Mutations in a minibinder against Prochlorococcus uroporphyrinogen-III synthase

The starting design was an 81-residue minibinder that lay against uroporphyrinogen-III synthase from Prochlorococcus, mainly through its first and third helices and a long acidic tail. All structures and binding outcomes here were computed, and none was measured.

Target sequence: MITSEFSLKQKNMIITRSKDKISDIKKLFTNEGAQIFDFPAIEVGYPDDFNPLDDALSEINDFHWIIFSSSNGIKFVDERLRNFNTSLKECSKKIKIAVVGEKTSLTLIELGIEADFVPPEFVAESLIENFPISGYGLRVLLPRVQTGGRNLIADQFRNSGSRVVEVAAYETRCPASIPKETINVITKRKVDAMLFSSGKTVSNSSFLLEKEFGKEWLTFLDDAKLLTIGPQTSKICEKFFGRVDGEAVKYTFEGLLDAAIDIFS

Starting design: MGKFFKDKRSRRLLQLLMYALRKPELPESYKFILEFLESKVENGKMDEEALEEAKEFLKYLIDRGYFPDDDDDDDDDEEDE

The two are predicted to dock like this:
Amino acid sequence: MITSEFSLKQKNMIITRSKDKISDIKKLFTNEGAQIFDFPAIEVGYPDDFNPLDDALSEINDFHWIIFSSSNGIKFVDERLRNFNTSLKECSKKIKIAVVGEKTSLTLIELGIEADFVPPEFVAESLIENFPISGYGLRVLLPRVQTGGRNLIADQFRNSGSRVVEVAAYETRCPASIPKETINVITKRKVDAMLFSSGKTVSNSSFLLEKEFGKEWLTFLDDAKLLTIGPQTSKICEKFFGRVDGEAVKYTFEGLLDAAIDIFS
Amino acid sequence: MGKFFKDKRSRRLLQLLMYALRKPELPESYKFILEFLESKVENGKMDEEALEEAKEFLKYLIDRGYFPDDDDDDDDDEEDE
Repeated sequence: MITSEFSLKQKNMIITRSKDKISDIKKLFTNEGAQIFDFPAIEVGYPDDFNPLDDALSEINDFHWIIFSSSNGIKFVDERLRNFNTSLKECSKKIKIAVVGEKTSLTLIELGIEADFVPPEFVAESLIENFPISGYGLRVLLPRVQTGGRNLIADQFRNSGSRVVEVAAYETRCPASIPKETINVITKRKVDAMLFSSGKTVSNSSFLLEKEFGKEWLTFLDDAKLLTIGPQTSKICEKFFGRVDGEAVKYTFEGLLDAAIDIFS
Repeated sequence: MGKFFKDKRSRRLLQLLMYALRKPELPESYKFILEFLESKVENGKMDEEALEEAKEFLKYLIDRGYFPDDDDDDDDDEEDE
């Protein structure tokens, strides 16, 4: 007699999220009976040249404000400050800190640092509109991702008369390879579903799959359901994988779970 | 005056909890938990247990995608919603 309540019993599922974020999400699916195979599709690391960051940090007390729009920016700045025998928490006694974004705000809170300014809406436009003082004469440090990102904050502070120093604090890259046990399940054509949480996880996954399996890489996934967290991810998945088999209604990992349960019901 | 500085340590956390409560996709069970945590953090301002519980649940929500990746650059500035 089988009275299983496990909606994803013995489904082999691939999750493409970054290594450092996957463990709690994994439980969401394994609690429904799924077997999860990691496919980290994004790797966060140092910029190609961190000398500009180190140069700015060596004189961090000459800045009035440091503004973070990335949790990774906080982490890498704090790490580099250790090379100067200090920390972001210690520096916060002399410089002011602003943050934009929920993840960025929580990251600073977890370090035991209270931001001097957090805009009422967690977007760059709100930071600019609600900044507590004139930008005229301010010296502002702006750690950022090396490739991509937005210039809005830097441009607006410069237009207000600030001296803005933008420095690459980190970069996001495609990992070098697919984990061995995930290669094995793909080789055996035993993948039931592959889950994507961003366009970057889609494009990087397709690159890693072609690198590993050659030009016929997609045929190893003919029997897999390709599931996306939302419509922008779906557009990119159509481009690189040629199809989308399901899209979350709620743009969360629980919505991805619901889409998986629905497609296998 | 002296107690005012200690109360400010929880201020950013309360702001984040109140912002989380505005998310329309929130299941009722999560909304209940957030309201409980908001009250607990506000009423127990120097209670380290309440602060840690609130941080953990916010991290739980962030990890599940209830807040967009606002600065992680996974999506080269393209918005999913």

Binder helices 1 and 3 covered a patch formed by target L106, I109, V118 and F122. The end of helix 3 and the following loop met target T252, F253 and E254, and the tail ran past target S70, S71 and S198. Each new design was compared with the baseline, the best design up to that point. Mutations are named by binder position.

Y66E replaced a loop tyrosine that packed on target T252 and E254 and hydrogen-bonded to E254. Predicted affinity fell sharply, and the model could not place the binder reliably. Glutamate probably sacrificed the ring's packing while bringing a negative charge toward target E254.

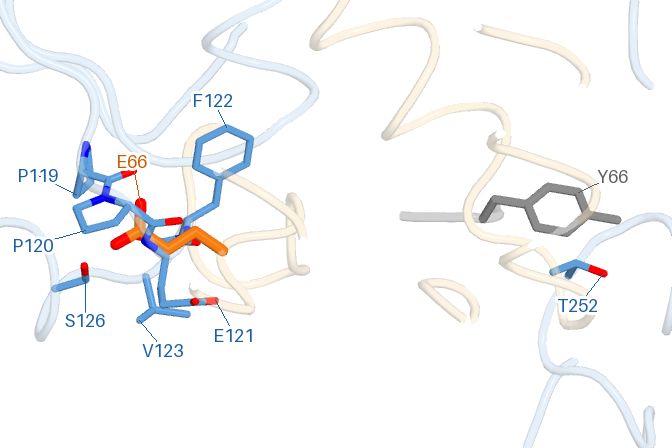
Y66E overlaid on the baseline pose near target F122 and T252, with the old side chain gray, the new one orange and target residues blue. Each close-up shows one of several predicted models, with close polar atoms joined by dashes; some don't hold up in repeat predictions, and the text doesn't count them.

L16S+K55I+F67Q changed L16, which lay against target E102, L106 and F122; K55, which rested on target L106; and F67, which met target E102. This design was expected to be a much weaker binder, and its pose was uncertain. Losing the nonpolar bulk of L16 and F67 was a plausible cause, though the mutations were not separated.

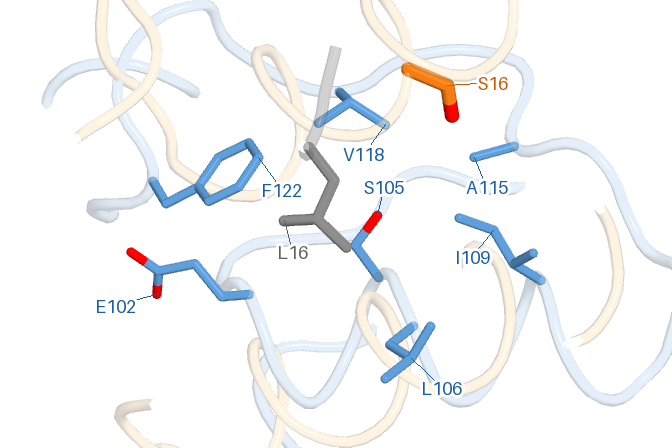
L16S overlaid on the baseline pose, with target E102, L106 and F122.

G65L put a large side chain on the glycine just after helix 3, which only grazed target Y251, T252 and F253. By the model, the design was far less likely to bind, and no dependable pose emerged. Glycine can adopt backbone angles that strain other residues, and this turn may have needed them.

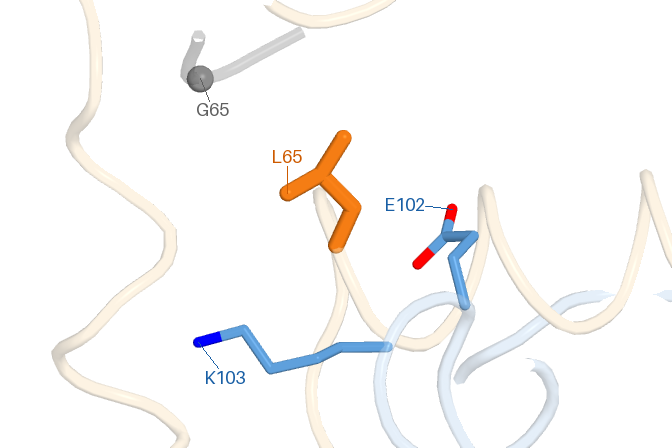
G65L overlaid on the baseline pose, with target E102 and K103.

Y66N exchanged the tyrosine against target T252 and E254 for a small, neutral amide. Predicted affinity dropped steeply, leaving the binder's placement unresolved. Since asparagine fared like glutamate, charge repulsion alone was an unlikely explanation. Both lacked the tyrosine's ring and the reach of its hydroxyl.

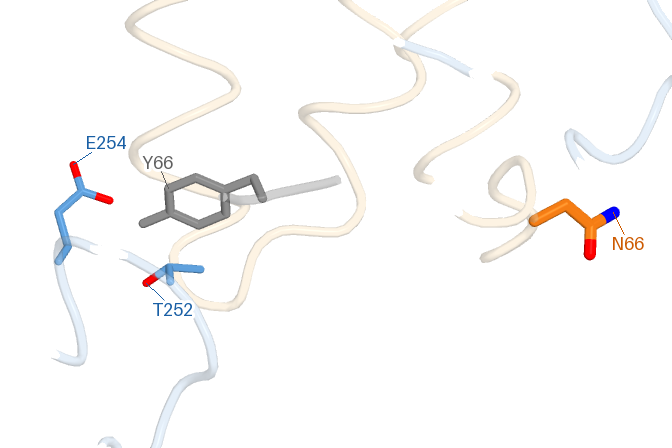
Y66N overlaid on the baseline pose, with target T252 and E254.

D72Q neutralized a tail aspartate that brushed target T172. Predicted affinity was essentially unchanged, and the baseline was kept. Q72 made no lasting contact, while binder D75 gained a salt bridge with target K200 and binder E81 settled on target I229. The tail seemed able to rearrange at little cost.

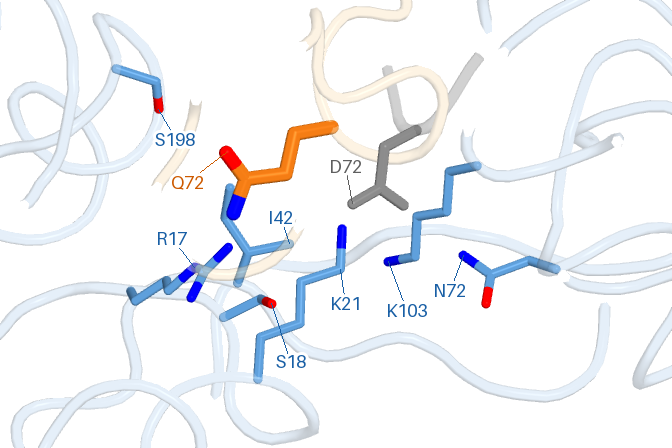
D72Q with target R17, K21, K103 and S198.

R22K+G65A+D75N altered R22, which formed a salt bridge with target E121; G65, at the edge of target residues 251–253; and D75, which packed on and hydrogen-bonded to target S198. The model rated this design much less likely to bind and gave it no reliable pose. The first and third mutations were chemically mild, so suspicion fell on the glycine, though this design could not establish that.

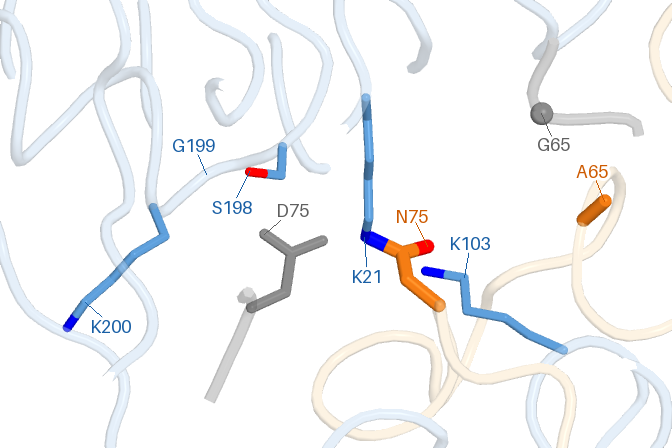
D75N and G65A overlaid on the baseline pose, with target K103, S198 and K200.

L58P+D71N+E79K replaced L58, which leaned on target L106; D71, which touched target S70 and hydrogen-bonded to the backbone of target S71; and E79, which skimmed target Q232. A far weaker binder was expected, and the pose was in doubt. Proline may have disrupted helix 3, but the tail's loss of negative charge could also have contributed.

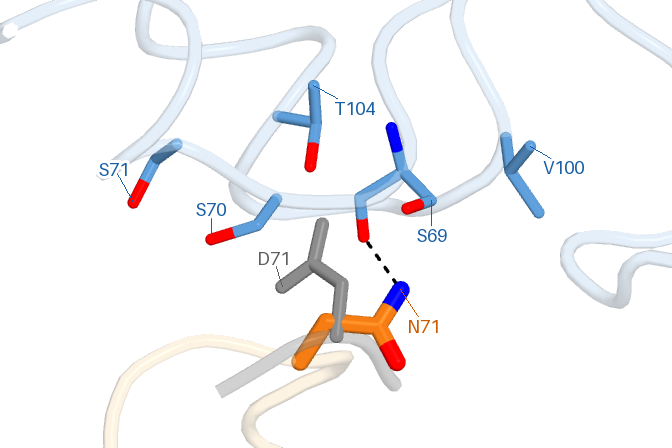
D71N with target S69, S70, S71 and T104.

G65A alone added just a methyl group to the glycine bordering target Y251, T252 and F253. Predicted affinity fell heavily, with no trustworthy pose. This mutation was therefore enough to account for the R22K+G65A+D75N result. That alanine fared like leucine suggested a turn with the wrong geometry, or too little room, for a side chain.

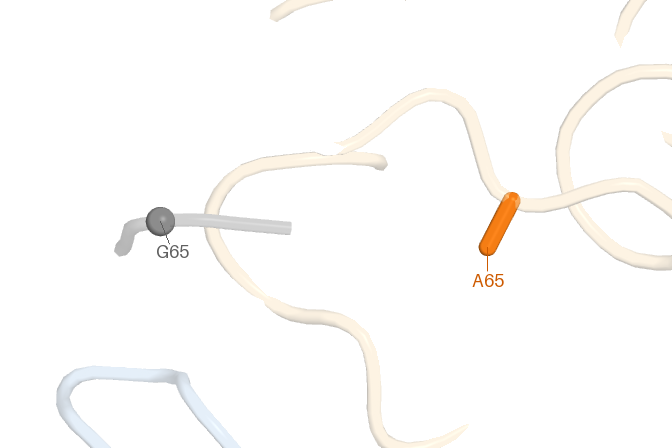
G65A overlaid on the baseline pose, with no target residue near enough to be drawn.

L13E+L58E+D63H+F67H changed L13, in slight contact with target I109; L58, on target L106; D63, whose backbone hydrogen-bonded to target R17 and whose charge lay near target D24; and F67, against target E102. The design was far less likely to bind, by the model, which found no convincing placement. Charged glutamates beside nonpolar target residues were a likely liability, although no single mutation could be blamed.

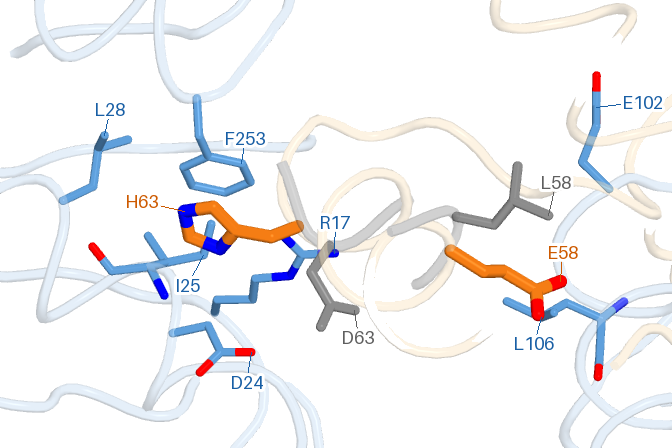
D63H and L58E overlaid on the baseline pose, with target R17, D24 and L106.

L58I+R64K+E79K+E81K involved L58, on target L106, and R64, which shared a backbone hydrogen bond with target F253 and both packed and paired its charge with target E254. Binder E79 lightly touched target Q232, and binder E81 grazed target G230, P231 and Y251. Predicted affinity fell a long way, and the pose became unreliable. The two charge reversals may have unsettled the tail, but the conservative swaps could not be excluded.

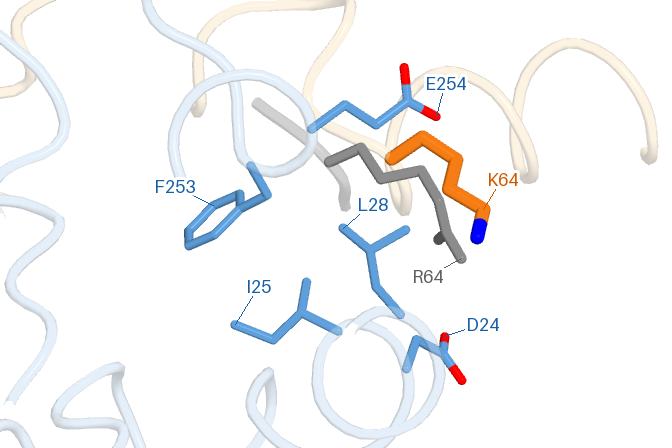
R64K with target D24, I25, F253 and E254.

Q15I+G65S+D70Q replaced Q15, which rested on target V118; G65, beside target residues 251–253; and D70, which packed on target G101 and hydrogen-bonded to the backbone of target E102, close to its like charge. The result was expected to be a much weaker binder, with no well-defined pose. Losing the glycine could have sufficed, so little was learned about the other positions.

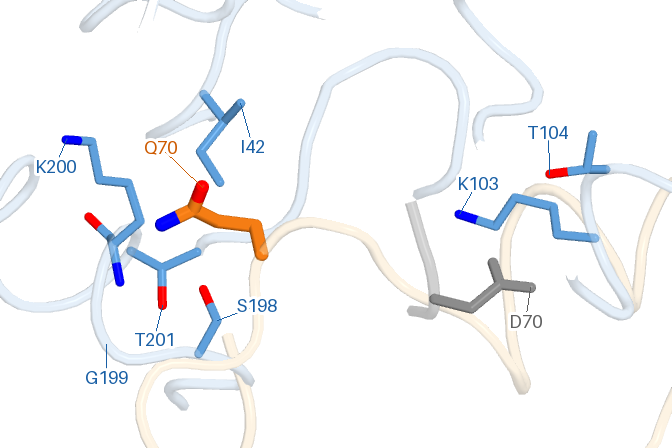
D70Q overlaid on the baseline pose, with target K103, T104 and K200.

E25I made a loop residue nonpolar where it had only fleeting contact with target K250. Predicted affinity fell markedly, and the binder's position was uncertain. So slight a contact did not explain the result.

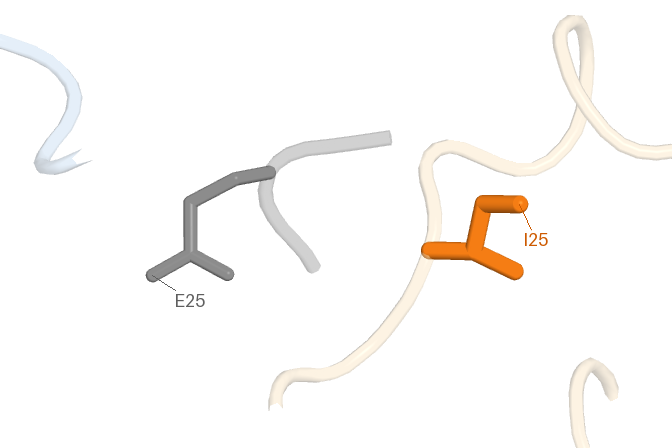
E25I overlaid on the baseline pose, with no target residue within drawing range.

R64M removed the positive charge from the residue that formed a salt bridge with target E254 and a backbone hydrogen bond with target F253. Predicted affinity rose sharply, and this design became the baseline. M64 kept the backbone bond and packed on target D24 and I25. Elsewhere, binder Y60 gained a hydrogen bond to target E254, and salt bridges formed between binder R11 and target E114 and between binder D69 and target R17. A flexible, nonpolar side chain probably suited the surface around target I25 better than a charged one, consistent with the earlier design containing lysine here.

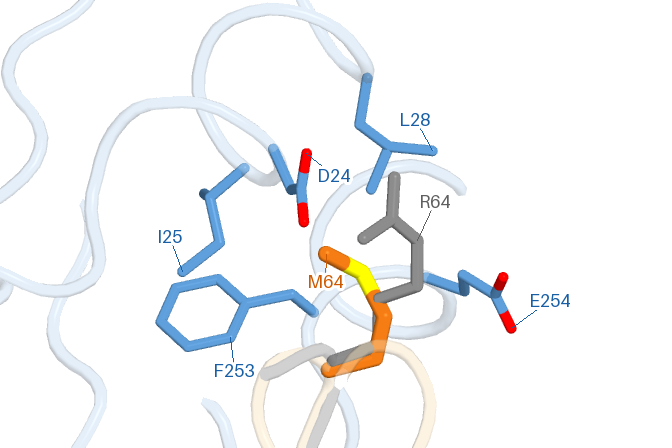
R64M with target D24, I25, L28, F253 and E254.

R12T+L51K+D77R was built on the R64M baseline. R12 packed on target I109 and V118 and hydrogen-bonded to the backbone of target A115, while L51 and D77 had no persistent target contact. The design was expected to be a stronger binder, and all three mutations were carried forward. The pose shifted. T12 retained the packing and hydrogen-bonded to target E114, binder R11 gained hydrogen bonds to target E114 and A115, and binder L13 settled onto target I109. K51 stayed clear of the target, and R77 lay on target Y251, although near the like charge of target R17. The shorter threonine may have let helix 1 sit closer, but its effect was not isolated.

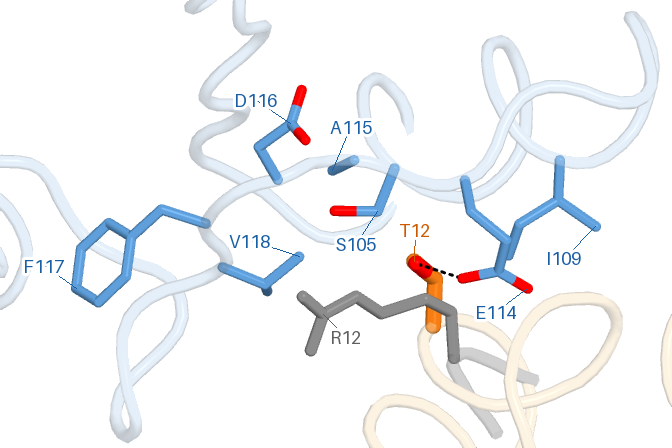
R12T with target I109, E114, A115 and V118.

R9I+K59R+D73P+D76E came next. In the baseline, R9 grazed target E114, K59 rested on target L106, and D73 brushed target K200. D76 packed on target G230, P231, Q232 and Y251 and hydrogen-bonded to Q232 and T233. Predicted affinity rose, making this design the baseline. I9 packed on target I109, G112 and E114. R59 stayed on target L106 and added a hydrogen bond to target T107 and a salt bridge with target E110. E76 kept the aspartate's contacts and also reached target I229, while P73 made no steady contact. Binder R11 and T12 lost their backbone-mediated hydrogen bonds to the target. Broader nonpolar contact and the new charge pair plausibly outweighed that loss, though credit could not be divided.

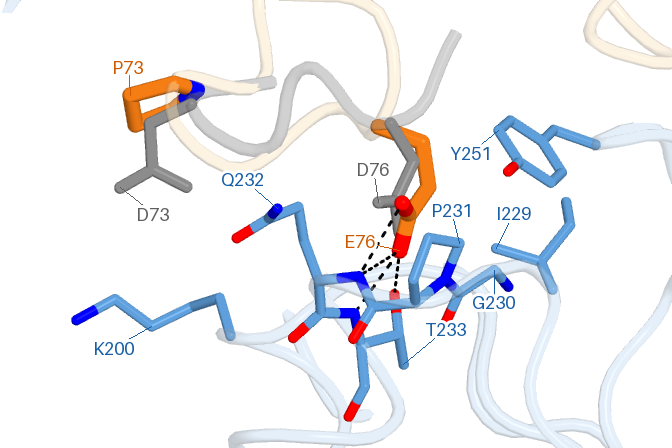
D76E and D73P with target K200, I229, Q232, T233 and Y251.

The best design overall was R9I+R12T+L51K+K59R+R64M+D73P+D76E+D77R. It was expected to be a far stronger binder than the starting design, and its interface was modelled with confidence.

Final design: MGKFFKDKISRTLLQLLMYALRKPELPESYKFILEFLESKVENGKMDEEAKEEAKEFLRYLIDMGYFPDDDDPDDEREEDE

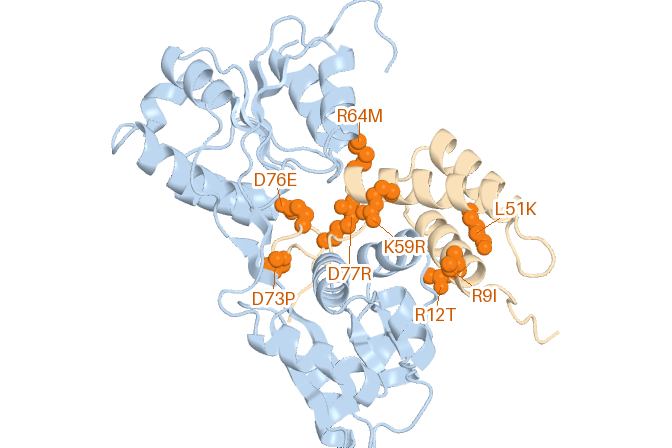
The final complex, with the target pale blue, the binder pale orange and side chains that differ from the start as orange spheres.

For this target, the predictions most clearly favored glycine at binder position 65, tyrosine at 66 against target T252 and E254, and methionine at 64 against target D24 and I25. Each rested on single mutations. With less direct support, they favored covering target L106, I109, V118 and F122 with nonpolar or compact side chains, supplied by binder I9, T12, L13, L16, Y19, L58 and I62.

Around that patch, the favored design paired binder R22 and R59 with target E121 and E110, and binder D69 and D71 with target R17 and K103, while binder E76 accepted hydrogen bonds from target Q232 and T233. The predictions argued against a side chain at binder position 65, smaller polar residues at 66 and isoleucine at 25. More tentatively, they disfavored polar replacements for binder L16 and F67, proline or glutamate at 58, and lysines at the tip of the tail.